Side-chain swaps in a nanobody designed against ribosomal protein S27

The target, annotated as ribosomal protein S27 from Alphaproteobacteria and possibly a single domain of it: MLTALVLVCSIVATPDLRNCDALNARIVMLVPQAYESPVTCAMHGQAYLAETAIGRALSGNDRVKIVCLRQEALNELIAKLPNQ

The starting binder, a 115-residue nanobody: QVQLQESGGGLVQPGGSLRLSCAASGSTFSDYFMGWYRQPPGKQREWVATITPDGETYYADSVKGRFAISRDNAKNTVYLQMNDLKPEDTAVYYCNAFNPLIISWGQGTQVTVSS

Folding the sequences together gives this model.
Amino acid sequence: MLTALVLVCSIVATPDLRNCDALNARIVMLVPQAYESPVTCAMHGQAYLAETAIGRALSGNDRVKIVCLRQEALNELIAKLPNQ
Amino acid sequence: QVQLQESGGGLVQPGGSLRLSCAASGSTFSDYFMGWYRQPPGKQREWVATITPDGETYYADSVKGRFAISRDNAKNTVYLQMNDLKPEDTAVYYCNAFNPLIISWGQGTQVTVSS
């Protein structure tokens, strides 16, 4: 099962989208459902964002990156995120 | 935005048990991935356990079989039951809530396992 991590990246901060990750993205969202395949996970990640106020308000400097991870890998990534 | 408050830390002997609680205030609890993370002295923060919005539970290998995560949606609270505690479990334990927009951390609660 895969969980979608939705990153709203800034082309100002990361002109090369390959460099955008959970540590430098402008917005980090977690889709609250899990999916069986990478394709389904990516599709639902984009659909989830599009249904939010954030997805409707994206600017021309925003790019969307969907990262699909097993829960354990996602949890290990979360451990490394700064306290806010 | 969500505010998180951990409680239940303390000093305990090896082999003992302790139950941590994390109370969440603010947004709807039902959408949250809730988790426990810990930072041992002089080490980086590491993942311990997670409970998903669907109620699925996941554990780091080092705590499987000894720790149990659970949630009480009526109280907006997540728990970590820690059994058979070992000196290497000594750490500051952090509650984490991850929802579609925000990652939130608690202030931490100290757990010390010492003879």

The site on the target took in a hydrophobic strand (Ile27 to Leu30), the loop after it (Pro32 to Ala34), helical residues Tyr48 and Ile54, a helix spanning Gln71 to Ala79, and both chain ends. Nothing was measured at the bench, so every structure and outcome here was computed. Each mutant was made from, and compared with, the best design so far, which I call the template. All swaps were in the nanobody, whose numbering is sequential rather than an antibody scheme. The starting template had no reliably modelled position on the target.

1. With Phe98Lys in CDR3, the template was predicted to remain the better binder. The swap traded an aromatic ring for a flexible positive charge, but neither design docked convincingly, so contacts could not explain the difference.

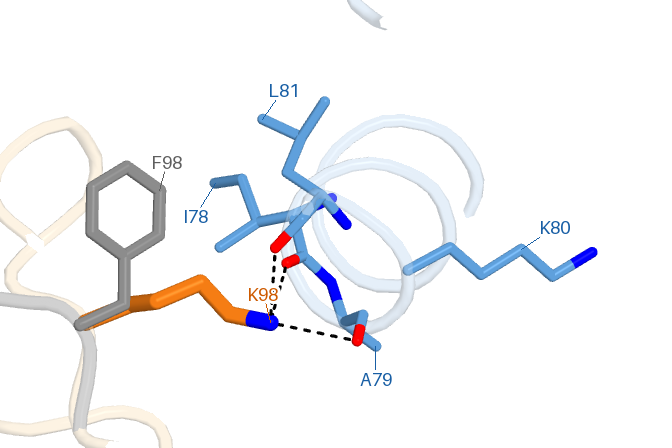
Phe98Lys near target Ile78 to Leu81, with the old binder laid onto the new pose, the old side chain in gray, the new one in orange and target residues in blue. Throughout, dashed lines are the polar contacts of just the one model drawn; the text goes by what most predictions agree on, which may be fewer bonds.

2. Thr50Ser in CDR2 with Pro100Met in CDR3 was expected to leave the nanobody less able to bind. One swap removed a methyl group and the other freed the backbone from a proline ring. The placement stayed uncertain, and neither could be singled out.

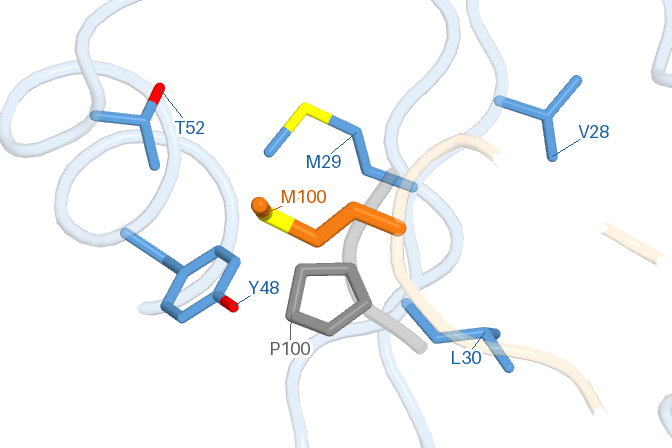
Pro100Met with target Met29, Leu30 and Tyr48.

3. Under Asp54Glu in CDR2 and Pro100Leu and Ile102Leu in CDR3, predicted affinity fell. Two of these swaps were conservative, but again there was no dependable interface to interpret.

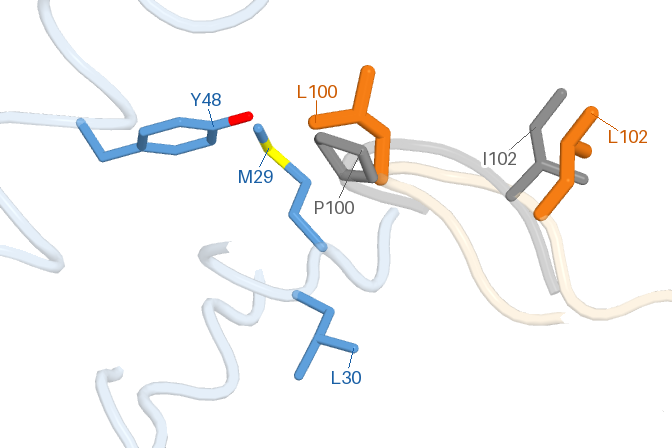
Pro100Leu and Ile102Leu with target Met29, Leu30 and Tyr48.

4. Phe33Met in CDR1, with Thr52Ser and Asp54Asn in CDR2, was predicted to match the template. This mutant did settle on the target, with Met33 against the target's Leu30, while Ser52 and Asn54 found no consistent partner. The swaps were not kept.

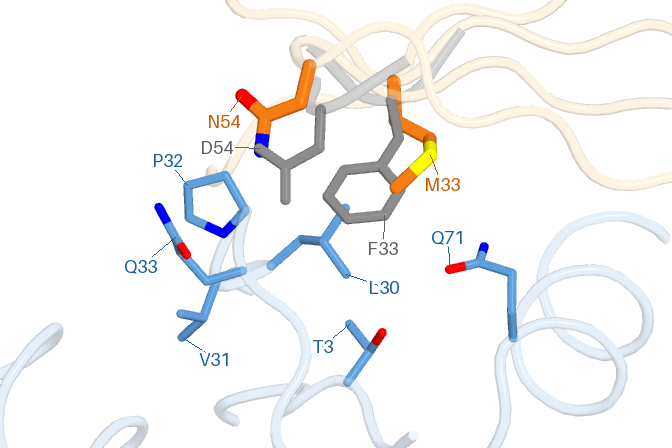
Phe33Met and Asp54Asn with target Leu30, Pro32 and Gln71.

5. Thr52Ala and Tyr58Trp in CDR2, with Asn96Arg in CDR3, gave a mutant expected to bind less well. It lost a hydroxyl at 52 and gained a larger ring and a charge, and its position was as uncertain as the template's.

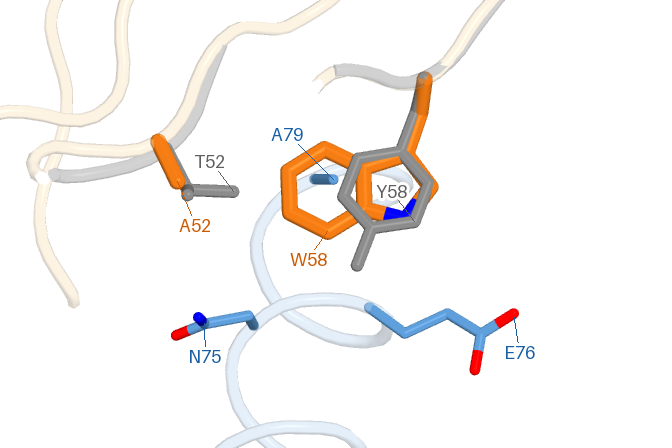
Tyr58Trp and Thr52Ala near target Asn75, Glu76 and Ala79, with the old binder laid onto the new pose.

6. Under Pro53Arg in CDR2 and Pro100Leu and Leu101Phe in CDR3, predicted affinity dropped. Removing two prolines may have loosened the loops, but with no trustworthy pose that was only a guess.

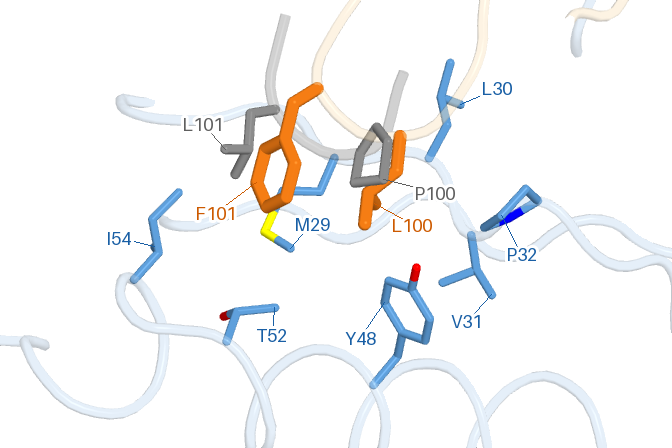
Pro100Leu and Leu101Phe with target Met29, Leu30, Tyr48 and Ile54.

7. With Ile103Leu alone, in CDR3, the template was predicted to be outperformed. The nanobody now docked convincingly, with Leu103 against the target's Leu81. Leucine branches one carbon farther from the backbone than isoleucine, which may have suited this nonpolar contact or the loop's shape. This mutant became the template.

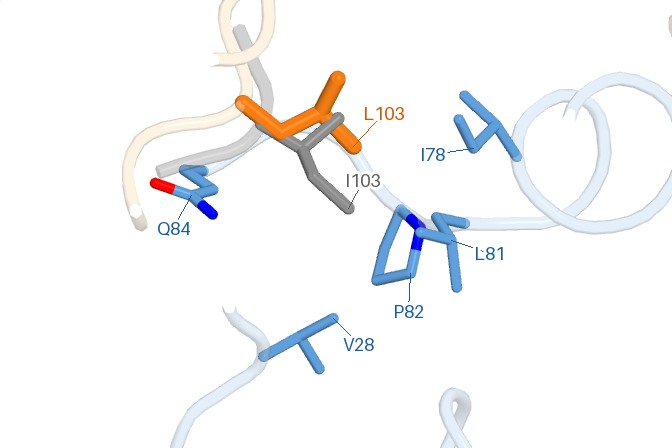
Ile103Leu with target Ile78, Leu81 and Gln84.

8. Phe98Trp with Leu103His, both in CDR3, was expected to leave the nanobody far less able to bind. In the template, Phe98 lay on the target's Val28, Leu30 and Ile78, and Leu103 on Leu81, but the mutant had no reliable pose. A bulkier ring and a polar imidazole plausibly fitted these greasy surfaces poorly, though their effects could not be separated.

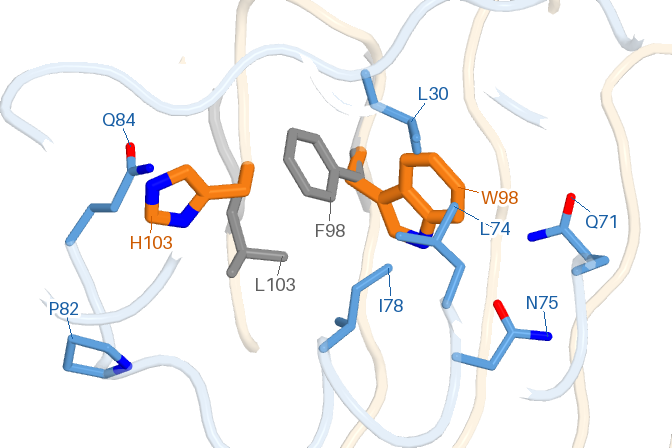
Phe98Trp and Leu103His near target Leu30, Ile78 and Gln84, with the mutant laid onto the template's pose.

9. Under Phe33Met, Tyr58Phe and Leu101Asn, one in each CDR, predicted affinity held level. Phe33 had covered the target's Leu30, Pro32 and Gln71, whereas Met33 only grazed its neighbours, and Phe58 kept target Gln71 but lost Glu72. Asn101 gave up leucine's contacts with target Met29 and Ile54 and hydrogen-bonded to Tyr48 and the Leu30 backbone, two partners the binder's Pro100 lost. Binder Leu103 and Trp105 also picked up contacts. Gains and losses apparently cancelled, and the template stood.

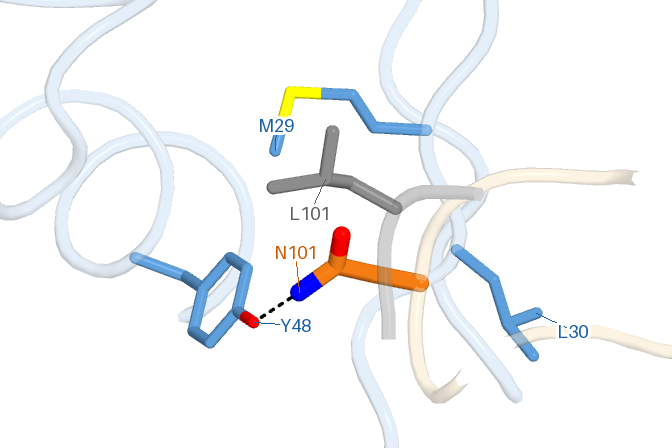
Leu101Asn with target Met29, Leu30 and Tyr48, with the old binder laid onto the new pose.

10. Against Pro100Ala, Leu101Asp and Ile102Phe, all in CDR3, the template was predicted to stay the better binder. Its Pro100 made a backbone hydrogen bond to the target's Leu30 and rested on Tyr48, Leu101 touched target Met29 and Ile54, and Ile102 had no steady partner. The mutant could not be placed reliably. A carboxylate facing the nonpolar partners of 101 was one possible cause.

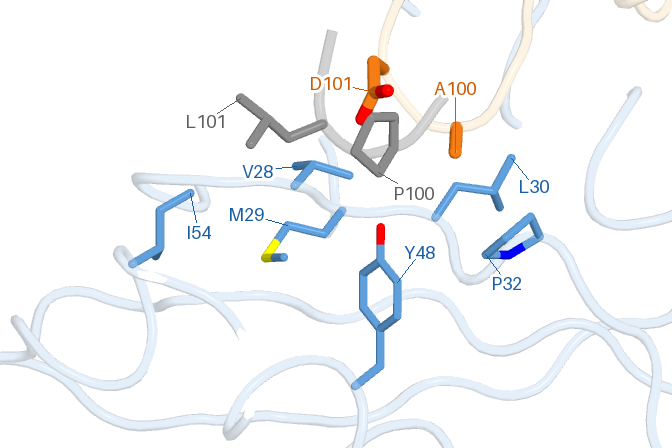
Pro100Ala and Leu101Asp with target Met29, Leu30, Tyr48 and Ile54.

11. The Phe33Leu, Phe98Leu and Leu101Asp mutant was expected to bind less well. It shrank two rings that had both pressed on the target's Leu30, and no dependable pose remained. Asp101 had now appeared in two weaker mutants, though never alone.

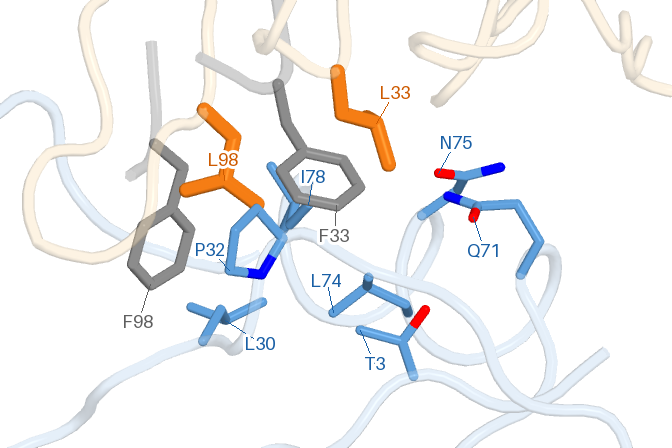
Phe33Leu and Phe98Leu with target Leu30, Pro32, Gln71 and Ile78.

12. Under Asp31Ile in CDR1 and Pro100Leu and Leu101Asn in CDR3, predicted affinity rose. Residue 31 made no steady contact before or after. Leu100 kept the backbone bond to the target's Leu30 and the contact with Tyr48, and added Met29. The neutral Asn101 retained target Met29 and Ile54 and reached Ile27. Broader coverage of the strand may have helped, although Pro100Leu had also been in mutants 3 and 6, so context seemed to matter. All three swaps entered the template.

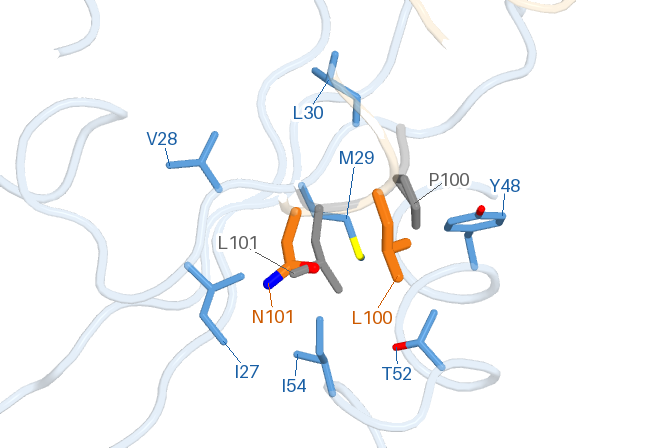
Pro100Leu and Leu101Asn with target Ile27, Met29, Leu30, Tyr48 and Ile54.

13. With Leu100Tyr alone, the template was predicted to remain the better binder. Tyr100 still touched the target's Tyr48 but lost Met29 and the backbone bond to Leu30, and binder Tyr58 came off target Glu72. The ring was probably too bulky to let CDR3 lie close to the strand.

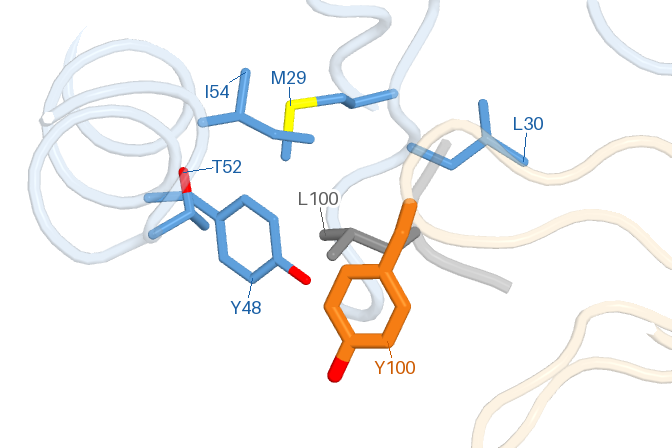
Leu100Tyr with target Met29, Leu30 and Tyr48.

14. Phe33Met, Tyr58Phe and Leu100Asp together were expected to leave the nanobody far better able to bind. Met33 kept only the target's Leu30, and Phe58 only Gln71. Asp100 lost target Met29 but held the Leu30 backbone bond and added a hydrogen bond to Tyr48, whose hydroxyl is a good partner for a carboxylate. Binder Asn101 left target Ile27 and Met29, and both it and Leu103 formed backbone hydrogen bonds to the terminal Gln84, while binder Phe98 reached target Leu5. This reseating of CDR3 may explain the gain. The first two swaps had been in the evenly matched mutant 9, but on another template, so Asp100 could not take sole credit. All three were carried forward.

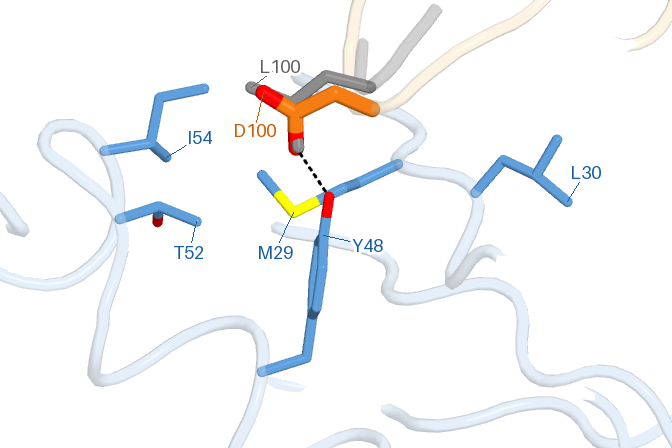
Leu100Asp with target Met29, Leu30 and Tyr48.

15. Under Thr52Phe in CDR2 and Asp100Ala in CDR3, predicted affinity moved upward. Thr52 had made no steady contact, whereas Phe52 lay across the target's Thr3, Pro32, Gln33, Ala34 and Gln71, and binder Pro53 joined it on Pro32. Ala100 gave up the hydrogen bond to target Tyr48 but still touched it and stayed bonded to the Leu30 backbone, so the carboxylate was dispensable here. Framework contacts along the target helix shifted too. The newly covered surface was the likelier source of the gain, though neither swap was tried alone. This became the template.

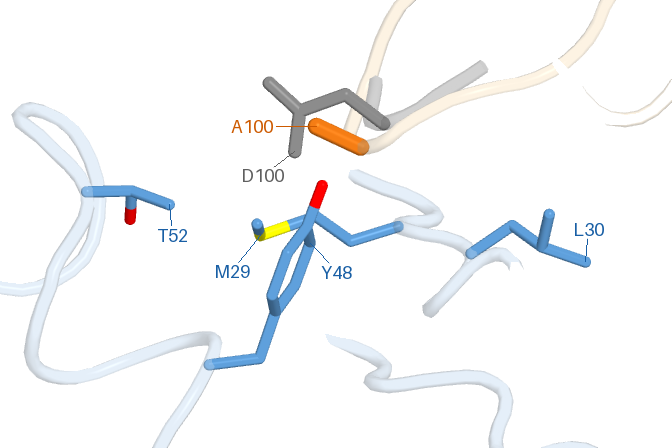
Asp100Ala with target Met29, Leu30 and Tyr48.

16. Against Asp54Tyr and Phe58Met, both in CDR2, the template was predicted to be much the better binder. Asp54 had no steady partner, but Phe58 had come to rest on the target's Met1, Ala34 and Gln71. The mutant had no reliable pose. Flexible methionine may have been a poor substitute for that flat ring, or Tyr54 may have disturbed the loop.

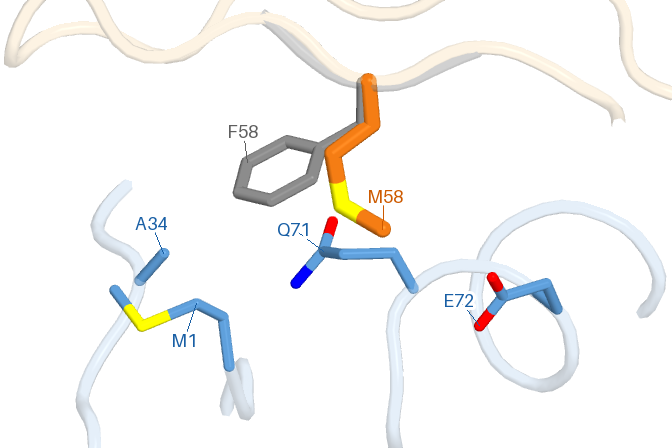
Phe58Met near target Met1, Ala34 and Gln71, with the mutant laid onto the template's pose.

17. Thr50Tyr and Phe52Asn in CDR2, with Leu103Gly in CDR3, were expected to leave the nanobody far less able to bind. They replaced a small hydrogen-bonding partner of the target's Asn75, the ring over Pro32 to Ala34, and the leucine against Leu81 and Gln84. The mutant no longer docked convincingly, and any of the three could have been responsible.

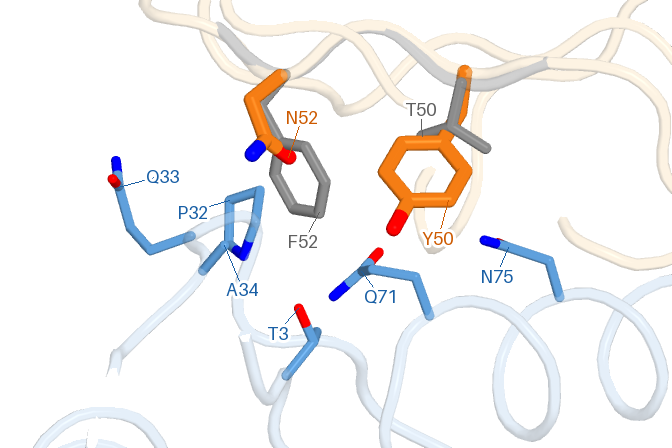
Phe52Asn and Thr50Tyr near target Pro32, Gln71 and Asn75, with the mutant laid onto the template's pose.

The best design was mutant 15, predicted to bind far better than the start and with a confidently modelled interface. It carried Asp31Ile, Phe33Met, Thr52Phe, Tyr58Phe, Pro100Ala, Leu101Asn and Ile103Leu.

Its sequence: QVQLQESGGGLVQPGGSLRLSCAASGSTFSIYMMGWYRQPPGKQREWVATIFPDGETFYADSVKGRFAISRDNAKNTVYLQMNDLKPEDTAVYYCNAFNANILSWGQGTQVTVSS

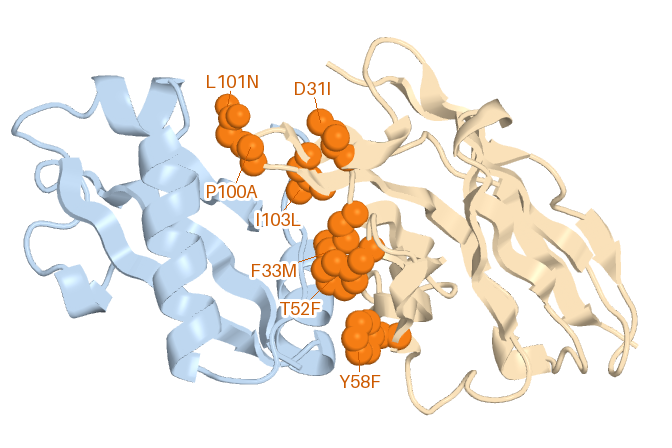
The whole final complex, with the target in pale blue, the binder in pale orange and side chains that differ from the start as orange spheres.

For this target, the predictions favored nonpolar packing held in register by backbone hydrogen bonds. In CDR3 they favored Phe98 on the target's Leu30 and Ile78, Asn99 hydrogen-bonded to Tyr48, a neutral residue at 101 beside Ile54, and leucine at 103 against Leu81, with the backbones of 101 and 103 bonded to Gln84. Position 100 accepted proline, leucine, aspartate or alanine in designs that preserved its backbone bond to target Leu30. Outside CDR3, they favored a hydrophobic residue at 33 on target Leu30, a small hydroxyl at 50 for Asn75, and aromatic rings at 52 and 58 around Ala34 and Gln71. The unchanged framework residues Tyr37, Arg45, Trp47 and Trp105 held the target's last helix and tail.

The predictions argued most directly against a bulky ring at 100, and against lysine at 98, each tried alone. On the weaker evidence of combined swaps, they also disfavored resizing Phe98, putting aspartate at 101, replacing Leu103 with histidine or glycine, enlarging Thr50, and giving up the rings at 52 or 58.